The target is SdhE from Pseudomonadota, an assembly factor that helps attach FAD to succinate dehydrogenase. The site considered here spans a helical surface, where charged and hydrophobic side chains lie close together, and an adjoining loop.

Target sequence: MQPELQMTDELETRRRRASYRAHHRGTKEMDVLVGRYADDRLPGYSGDEIARFERFLTIPDPALQQWIFSGEGFAGIEFEDLVNDIRAFHGLGATAS

Starting binder sequence: SERERILAAMESKAADNRALARVFADVVEEMERDPDADPERYRIMLQLLEHFRRRYREARRAIRAFLQ

Folding the sequences together gives this model.
Amino acid sequence: MQPELQMTDELETRRRRASYRAHHRGTKEMDVLVGRYADDRLPGYSGDEIARFERFLTIPDPALQQWIFSGEGFAGIEFEDLVNDIRAFHGLGATAS
Amino acid sequence: SERERILAAMESKAADNRALARVFADVVEEMERDPDADPERYRIMLQLLEHFRRRYREARRAIRAFLQ
């Protein structure tokens, strides 16, 4: 049973704020790629996951573009799993047939 | 082998550009059904769609040349 409707409202407000930031990156392609991923994932994120995602959103677009488009340069960084999940969400890195 | 790694990288690049083209094709299609869609954003999404379609064609040409 969910005991705290007020905490749910605060979490939802943070979720909306993270979504806004994901959609307003500064380059149109990154607005789409990160924003659509956020639209799909944020509803299921915990507060800790939202906070981590917000830290990810502070990464400058040139670095994100390199990581997401090329699939290179992110091995071993804190956000490696997140970059891989974003790429997989968009079908990037899939085996060609 | 090195040849296999090069081909796999070329295939991955082609597949990624196809996937990106699909992402922007979906955006364009959604905007075409939306009477409130921003015309400037629509134009930009069309440019991105064509950009990734062109990159896909280029990647496919490179693979064909490599395999000859």

The binder is a 68-residue minibinder that meets SdhE with two helices. All structures and all changes in binding described here come from computation, not from measurement. Each mutant is made from, and compared with, the parent sequence, meaning the best binder up to that point. Mutations are always in the binder.

## Mutant 1: positions 49 and 64

Leucine 49 is changed to arginine and arginine 64 to glutamate. Both lie in helix 2, and neither original residue keeps contact with the target. Modeling suggests that, upon these mutations, the binder retains about the same affinity. The new side chains also stay clear of SdhE, which probably explains the tolerance. The starting design remains the parent sequence.

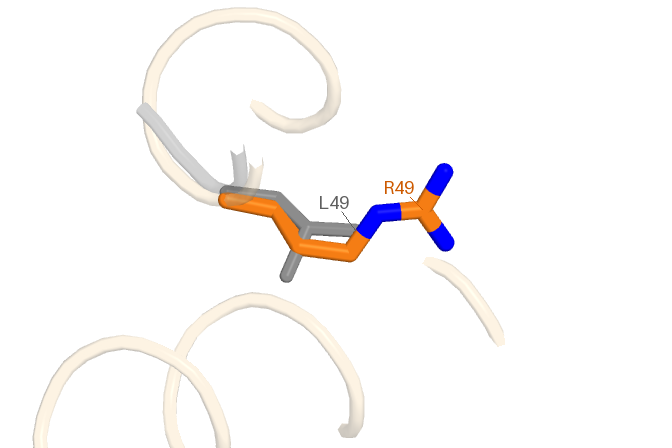
Leucine 49 to arginine, with no target residue near enough to draw; close-ups show the old side chain in gray, the new one in orange and any target residues in blue. Dashes in these pictures mark polar contacts in a single prediction; the text follows the consensus of the predictions, so the two can differ.

## Mutant 2: position 23

Valine 23, which rests against target His90 from helix 1, is changed to methionine. Should this mutation be adopted, the target is predicted to be held far more weakly. No reliable bound arrangement emerges, so the new contacts are unknown. The longer methionine may not fit a space that suits compact valine, and Val23 is kept.

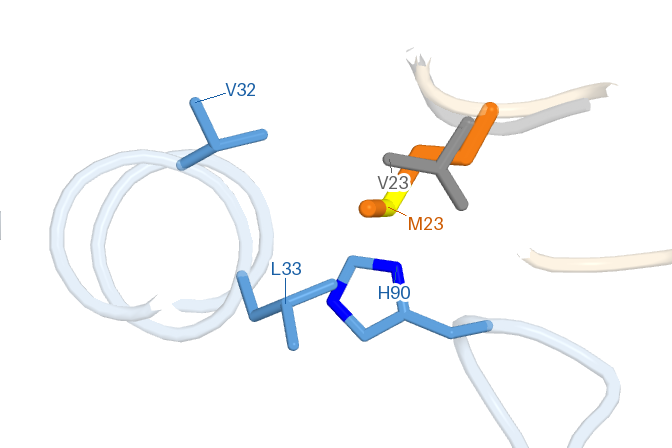
Valine 23 to methionine, overlaid on the pose of the parent sequence, with target Val32, Leu33 and His90.

## Mutant 3: position 41

Arginine 41 in helix 2, which only grazes target Val32, is changed to aspartate. Introducing this mutation raises the binder's predicted affinity. Asp41 lies against target Lys28 and forms a salt bridge with it. Elsewhere, binder Val27 gains contact with target Val32, while binder Leu48 loses contact with target Lys28. The gain likely comes from replacing a positive charge near the lysine with a negative one. The mutation is carried forward.

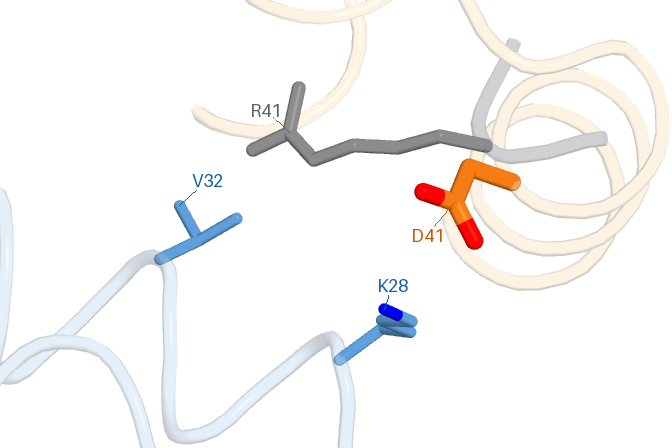
Arginine 41 to aspartate, with target Lys28 and Val32.

## Mutant 4: position 35

Proline 35, in the loop between the binder's helices and without lasting target contact, is changed to glycine. With glycine present, the binder's hold is expected to loosen. Gly35 does not engage SdhE either, so contacts do not explain the loss; a more flexible loop might hold the helices less firmly in place. Pro35 stays.

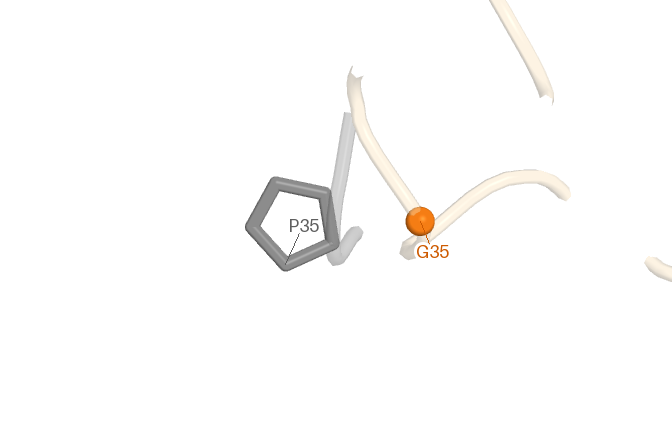
Proline 35 to glycine, with no target residue close enough to show.

## Mutant 5: position 47

Here glutamine 47 to glutamate is examined, at a helix 2 position that makes no persistent contact with SdhE. Predicted binding is enhanced by it. Glu47 has no steady partner on the target either, leaving the cause uncertain. Longer-range electrostatics or a more stable helix could contribute. Glu47 joins Asp41 in the parent sequence.

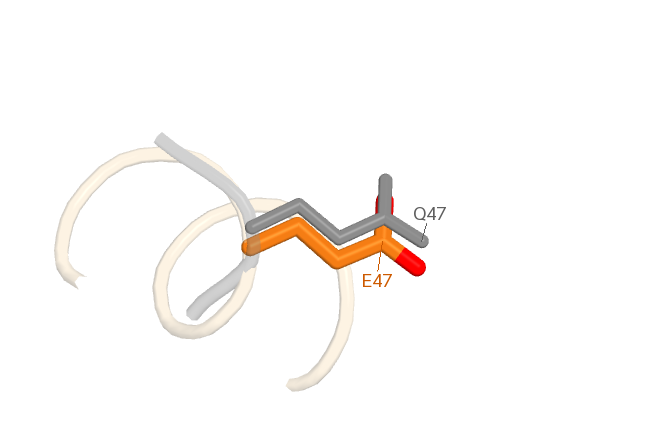
Glutamine 47 to glutamate, with no target residue within drawing distance.

## Mutant 6: positions 52 and 55

Phenylalanine 52 is changed to tryptophan and arginine 55 to glutamine, both in helix 2. Phe52 sits against target Phe69, whereas Arg55 has no regular target contact. All told, this mutant is computed to bind more strongly. Trp52 keeps the contact with target Phe69 and adds a hydrogen bond to target Glu29. Gln55 stays off the interface, and binder Leu20 loses contact with target Leu33. The indole NH, a donor that phenylalanine lacks, is a plausible source of the gain, but the two mutations are not tested apart. Both are carried forward.

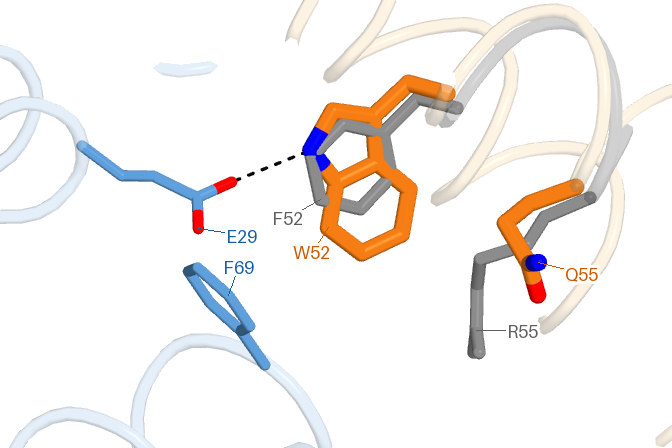
Phenylalanine 52 to tryptophan and arginine 55 to glutamine, with target Glu29 and Phe69.

## Mutant 7: position 41

Aspartate 41, the salt-bridge partner of target Lys28, is changed to glycine. Modeling suggests that the binder loses much of its affinity upon this mutation. Gly41 makes no lasting contact with SdhE. Loss of the charge pair is the likely cause, and glycine may also destabilize helix 2. Asp41 is retained.

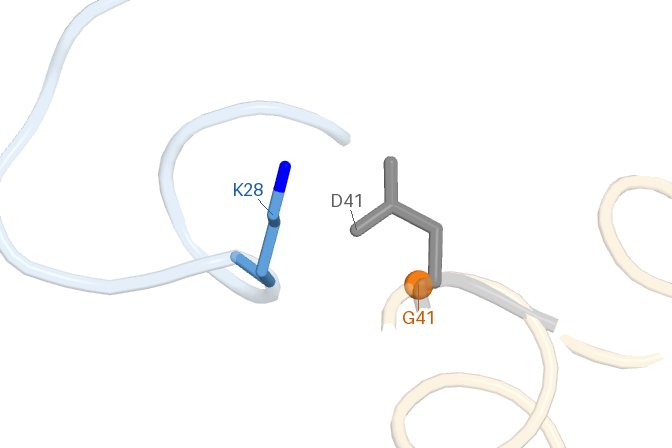
Aspartate 41 to glycine, with target Lys28.

## Mutant 8: positions 19 and 44

Alanine 19 in helix 1 is changed to asparagine, and isoleucine 44 in helix 2 to glutamine. The original residues touch target Gly91 and Lys28, respectively. Should the pair be adopted, the target is expected to be held more weakly. Asn19 stays against target Gly91 and hydrogen-bonds to its backbone, but Gln44 scarcely reaches target Lys28, and binder Met45 loses contact with target Val32. The lost packing may outweigh the new bond, although neither mutation can be blamed individually. Neither is kept.

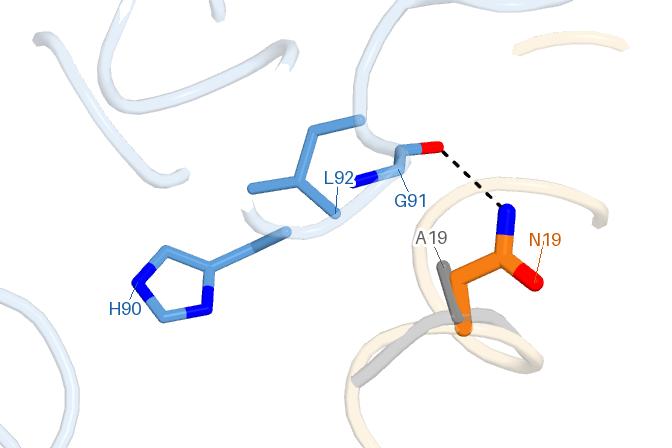
Alanine 19 to asparagine, with target His90, Gly91 and Leu92.

## Mutant 9: position 16

Aspartate 16 in helix 1 is changed to proline. The aspartate forms a salt bridge with target Arg87, lies against target Leu92 and hydrogen-bonds to the backbone of target Gly93. Introducing proline sharply lowers the predicted affinity. Pro16 only brushes target Phe69 and Leu92, while binder Ala19 and Leu20 pick up contacts with target Leu92 and Leu33, respectively. These probably cannot replace the two polar interactions, and proline may distort the helix as well. The mutation is dropped.

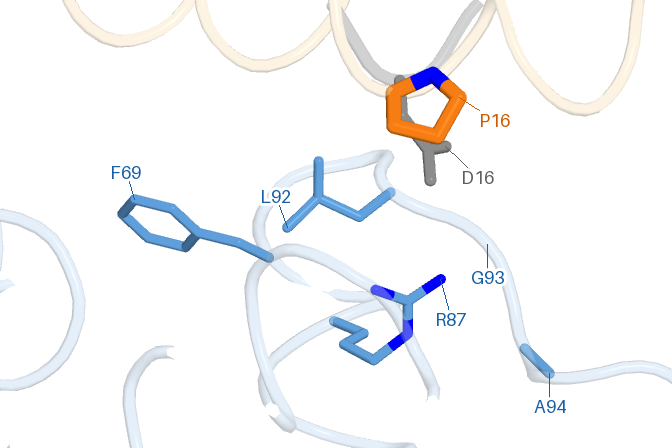
Aspartate 16 to proline, with target Phe69, Arg87, Leu92 and Gly93.

## Mutant 10: position 15

Alanine 15 in helix 1, which touches target Thr95, is changed to tyrosine. Provided tyrosine is present, the binder's hold is predicted to loosen. Tyr15 lies against both Ala94 and Thr95 of the target, so no lost contact accounts for the result. A bulky ring may be costly to accommodate beside this loop. Ala15 stays.

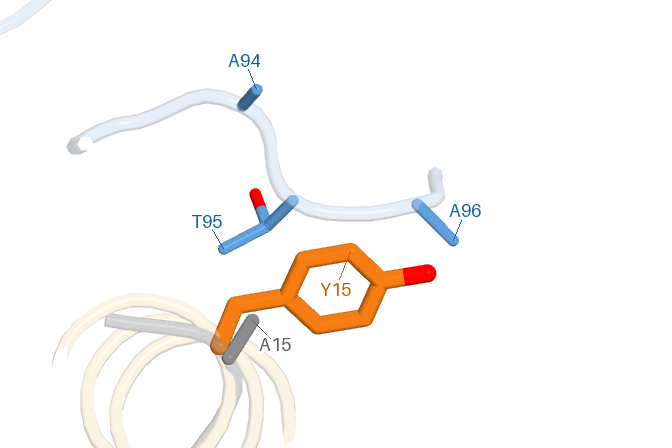
Alanine 15 to tyrosine, with target Ala94, Thr95 and Ala96.

## Mutant 11: position 16

Here aspartate 16 to serine is examined, replacing the residue that engages target Arg87, Leu92 and Gly93. Computed binding is greatly diminished by it. Ser16 preserves the hydrogen bond to the target's Gly93 backbone but loses the other two contacts, and binder Leu20 regains target Leu33. The backbone bond alone appears insufficient, which points to the importance of the charged carboxylate. Asp16 is kept.

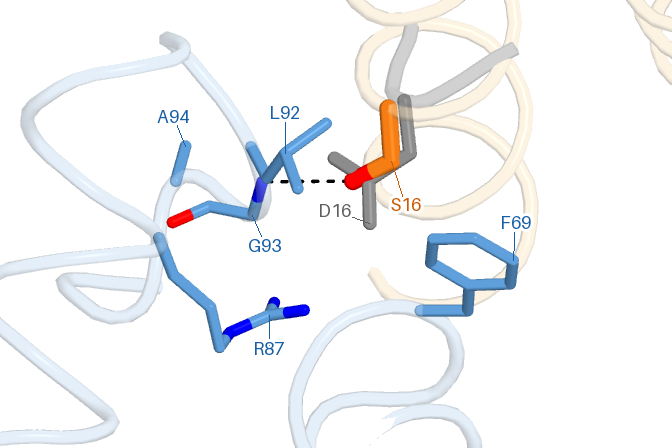
Aspartate 16 to serine, with target Phe69, Arg87, Leu92 and Gly93.

## Mutant 12: positions 16 and 41

Aspartate 16 is changed to tryptophan and aspartate 41 to glutamine. The first aspartate pairs with target Arg87 and meets target Leu92 and Gly93; the second pairs with target Lys28. All told, this mutant is predicted to bind far more weakly. It cannot be placed on SdhE with confidence, so no new contacts are assigned. Removing both charges is a likely cause, perhaps compounded by tryptophan's bulk, but each mutation's share is unknown. The parent sequence is unchanged.

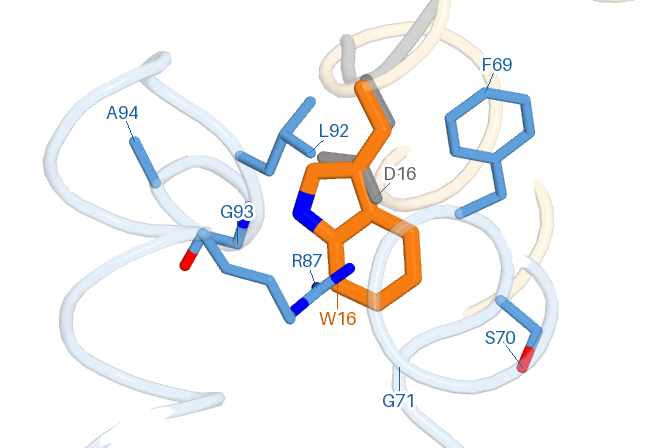
Aspartate 16 to tryptophan, overlaid on the pose of the parent sequence, with target residues including Phe69, Arg87, Leu92 and Gly93.

## Mutant 13: positions 41 and 52

Aspartate 41, paired with target Lys28, is changed to glutamate, and tryptophan 52, which contacts target Glu29 and Phe69, to phenylalanine. Modeling suggests a large loss of affinity upon these mutations. Glu41 still forms the salt bridge and rests against the lysine. Phe52 keeps target Phe69 but lacks the hydrogen bond to target Glu29, and binder Leu20 again touches target Leu33. The missing bond and glutamate's extra flexibility may both matter; their effects cannot be separated here. Neither mutation is adopted.

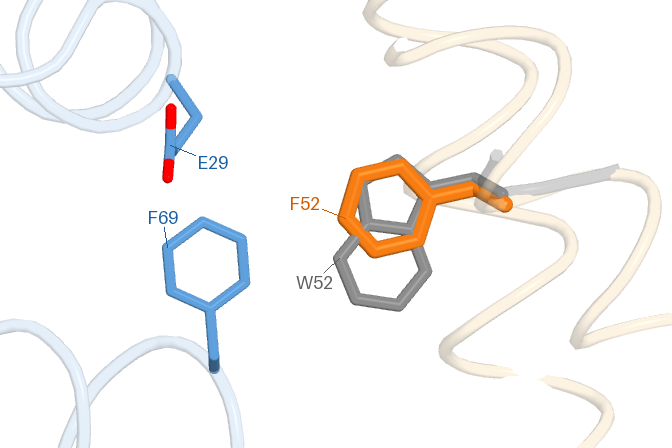
Tryptophan 52 to phenylalanine, with target Glu29 and Phe69.

## Mutant 14: position 24

Phenylalanine 24 in helix 1, whose ring lies across target Glu29 and Val32, is changed to tryptophan. Should this mutation be adopted, the target is expected to be held more weakly. Trp24 keeps both contacts and also reaches target Leu33, so the contacts offer no clear explanation. The larger double ring may fit with some strain. Phe24 stays.

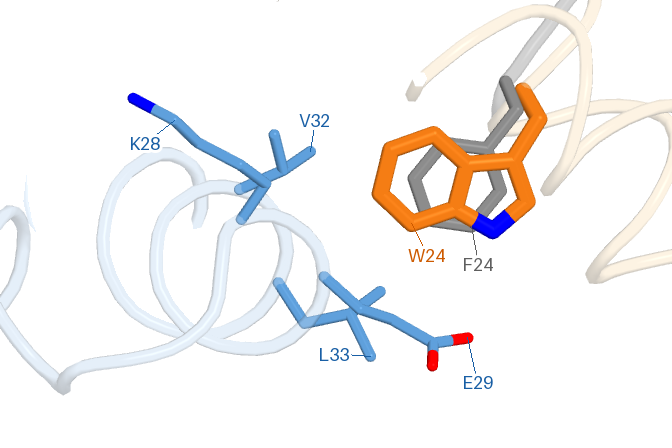
Phenylalanine 24 to tryptophan, with target Lys28, Glu29, Val32 and Leu33.

## Mutant 15: position 45

Methionine 45 in helix 2, nestled against target Lys28 and Val32, is changed to glutamate. Introducing glutamate lowers the computed affinity. Glu45 makes only marginal contact with either residue and forms no salt bridge with the lysine. This position seems to call for nonpolar packing, despite the positive charge nearby. Met45 is retained.

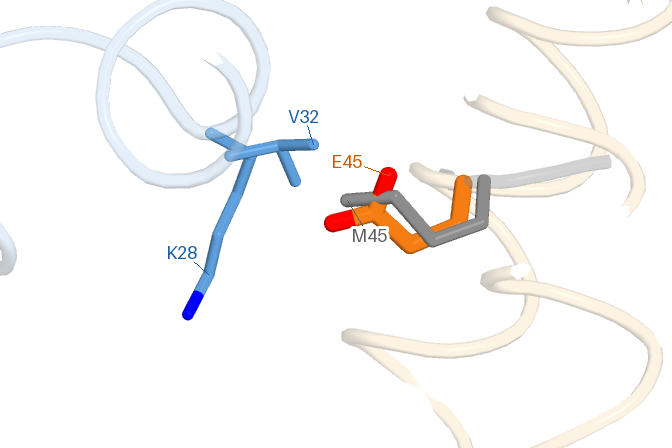
Methionine 45 to glutamate, with target Lys28 and Val32.

## Mutant 16: position 24

Phenylalanine 24, in contact with target Glu29 and Val32, is changed to tyrosine. With tyrosine present, the binder's hold is predicted to stay about the same. Tyr24 preserves the packing and adds a hydrogen bond to the backbone of target Glu29. The cost of removing water from the hydroxyl may offset that bond. The parent sequence keeps Phe24.

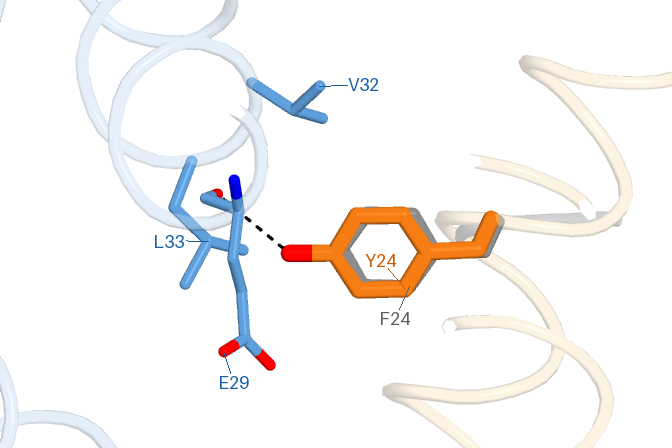
Phenylalanine 24 to tyrosine, with target Glu29, Val32 and Leu33.

## Mutant 17: position 27

Here valine 27 to tyrosine is examined, at a helix 1 position that touches target Val32 and Arg36. Predicted binding is strongly diminished by it. Tyr27 keeps contact with target Val32 but loses target Arg36. The ring is probably too large to settle where valine does, and Val27 is kept.

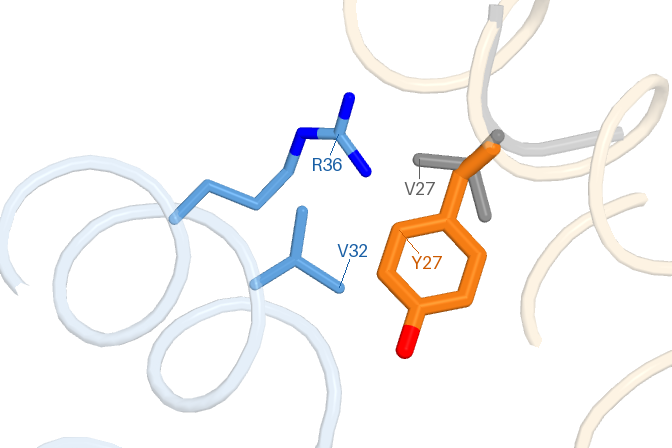
Valine 27 to tyrosine, with target Val32 and Arg36.

## Mutant 18: position 52

Tryptophan 52, which hydrogen-bonds to target Glu29 and leans on target Phe69, is changed to arginine. All told, this mutant is modeled as binding more weakly. Arg52 only skims those residues and forms no salt bridge with the glutamate, while binder Leu20 recovers contact with target Leu33. A flexible, charged chain appears to be a poor substitute for the rigid aromatic surface. Trp52 stays.

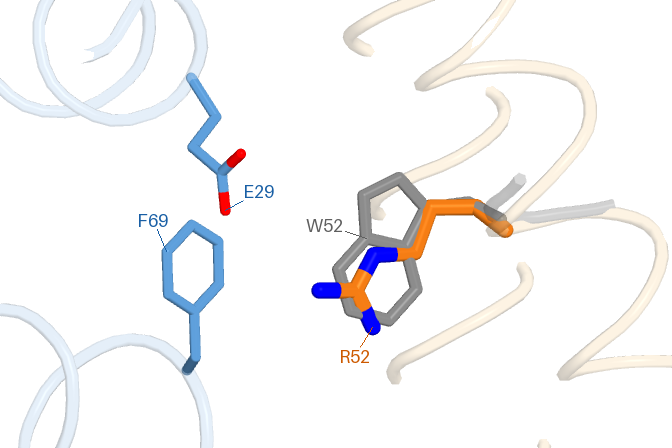
Tryptophan 52 to arginine, with target Glu29 and Phe69.

## Mutant 19: positions 30 and 41

Glutamate 30 in helix 1 is changed to aspartate, and aspartate 41 to alanine. The original residues form salt bridges with target Arg36 and Lys28, respectively. Modeling suggests that, upon these mutations, the binder loses a great deal of affinity. Asp30 maintains its bridge, whereas Ala41 has no steady target contact. Losing the lysine pairing is the likelier cause, given the result with glycine 41, although the shorter acid at position 30 is not tested alone. Neither mutation is kept.

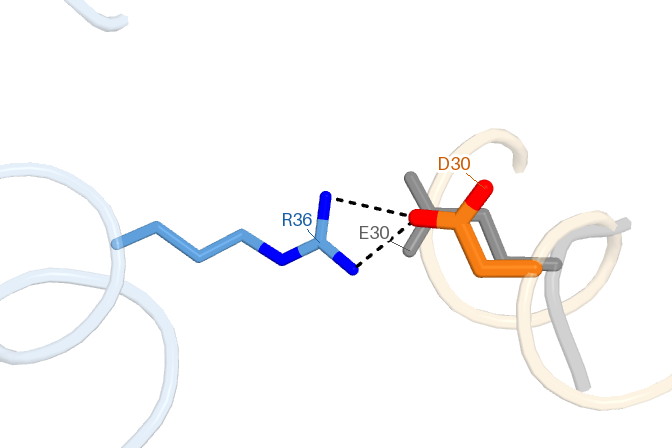
Glutamate 30 to aspartate, with target Arg36.

## The resulting design

The best design overall is mutant 6, which carries arginine 41 to aspartate, glutamine 47 to glutamate, phenylalanine 52 to tryptophan and arginine 55 to glutamine. It is predicted to bind far more strongly than the starting design, and its interface is modeled with confidence.

Final binder sequence: SERERILAAMESKAADNRALARVFADVVEEMERDPDADPEDYRIMLELLEHWRRQYREARRAIRAFLQ

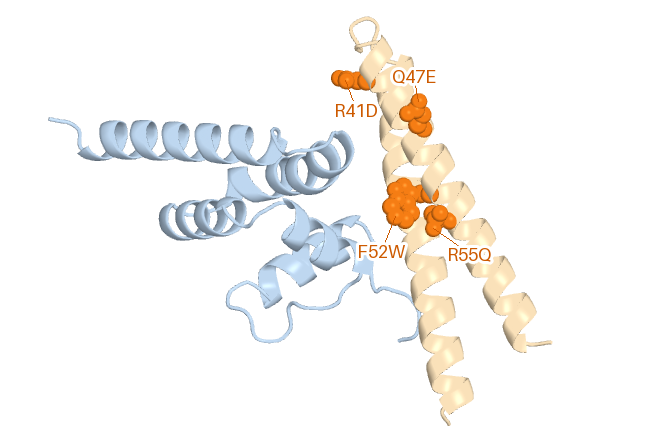
The whole final complex, with the target in pale blue, the binder in pale orange and the side chains that differ from the start as orange spheres.

## What SdhE wants from a binder

The predictions favor acidic residues facing the target's basic ones: binder Asp16, Glu30 and Asp41 opposite target Arg87, Arg36 and Lys28, respectively. The evidence is strongest for the two aspartates, since every mutant that replaces either one is predicted to bind far more weakly. Asp16 also holds the target's loop through the Gly93 backbone.

Among these charge pairs, the models prefer nonpolar side chains of matching size. On the binder, this means compact valines at 23 and 27, a single aromatic ring at 24 (phenylalanine or tyrosine), and methionine at 45 against target Lys28 and Val32. Binder Ala15, Ala19 and Leu20 line the target's loop, and binder Ile44 and Leu48 extend the packing over target Lys28 and Glu29. At binder position 52, tryptophan offers both an aromatic surface for target Phe69 and a hydrogen-bond donor for target Glu29. Away from the interface, binder Pro35 and Glu47 are favored for reasons the contacts do not reveal.

The predictions argue against bulky replacements at binder positions 15, 23 and 27, tryptophan at 24, glycine at 35, glutamate at 45, arginine at 52, and loss of the negative charge at 16 or 41. An extra contact or hydrogen bond does not by itself improve predicted binding; the side chain apparently must also suit the space and chemistry around it.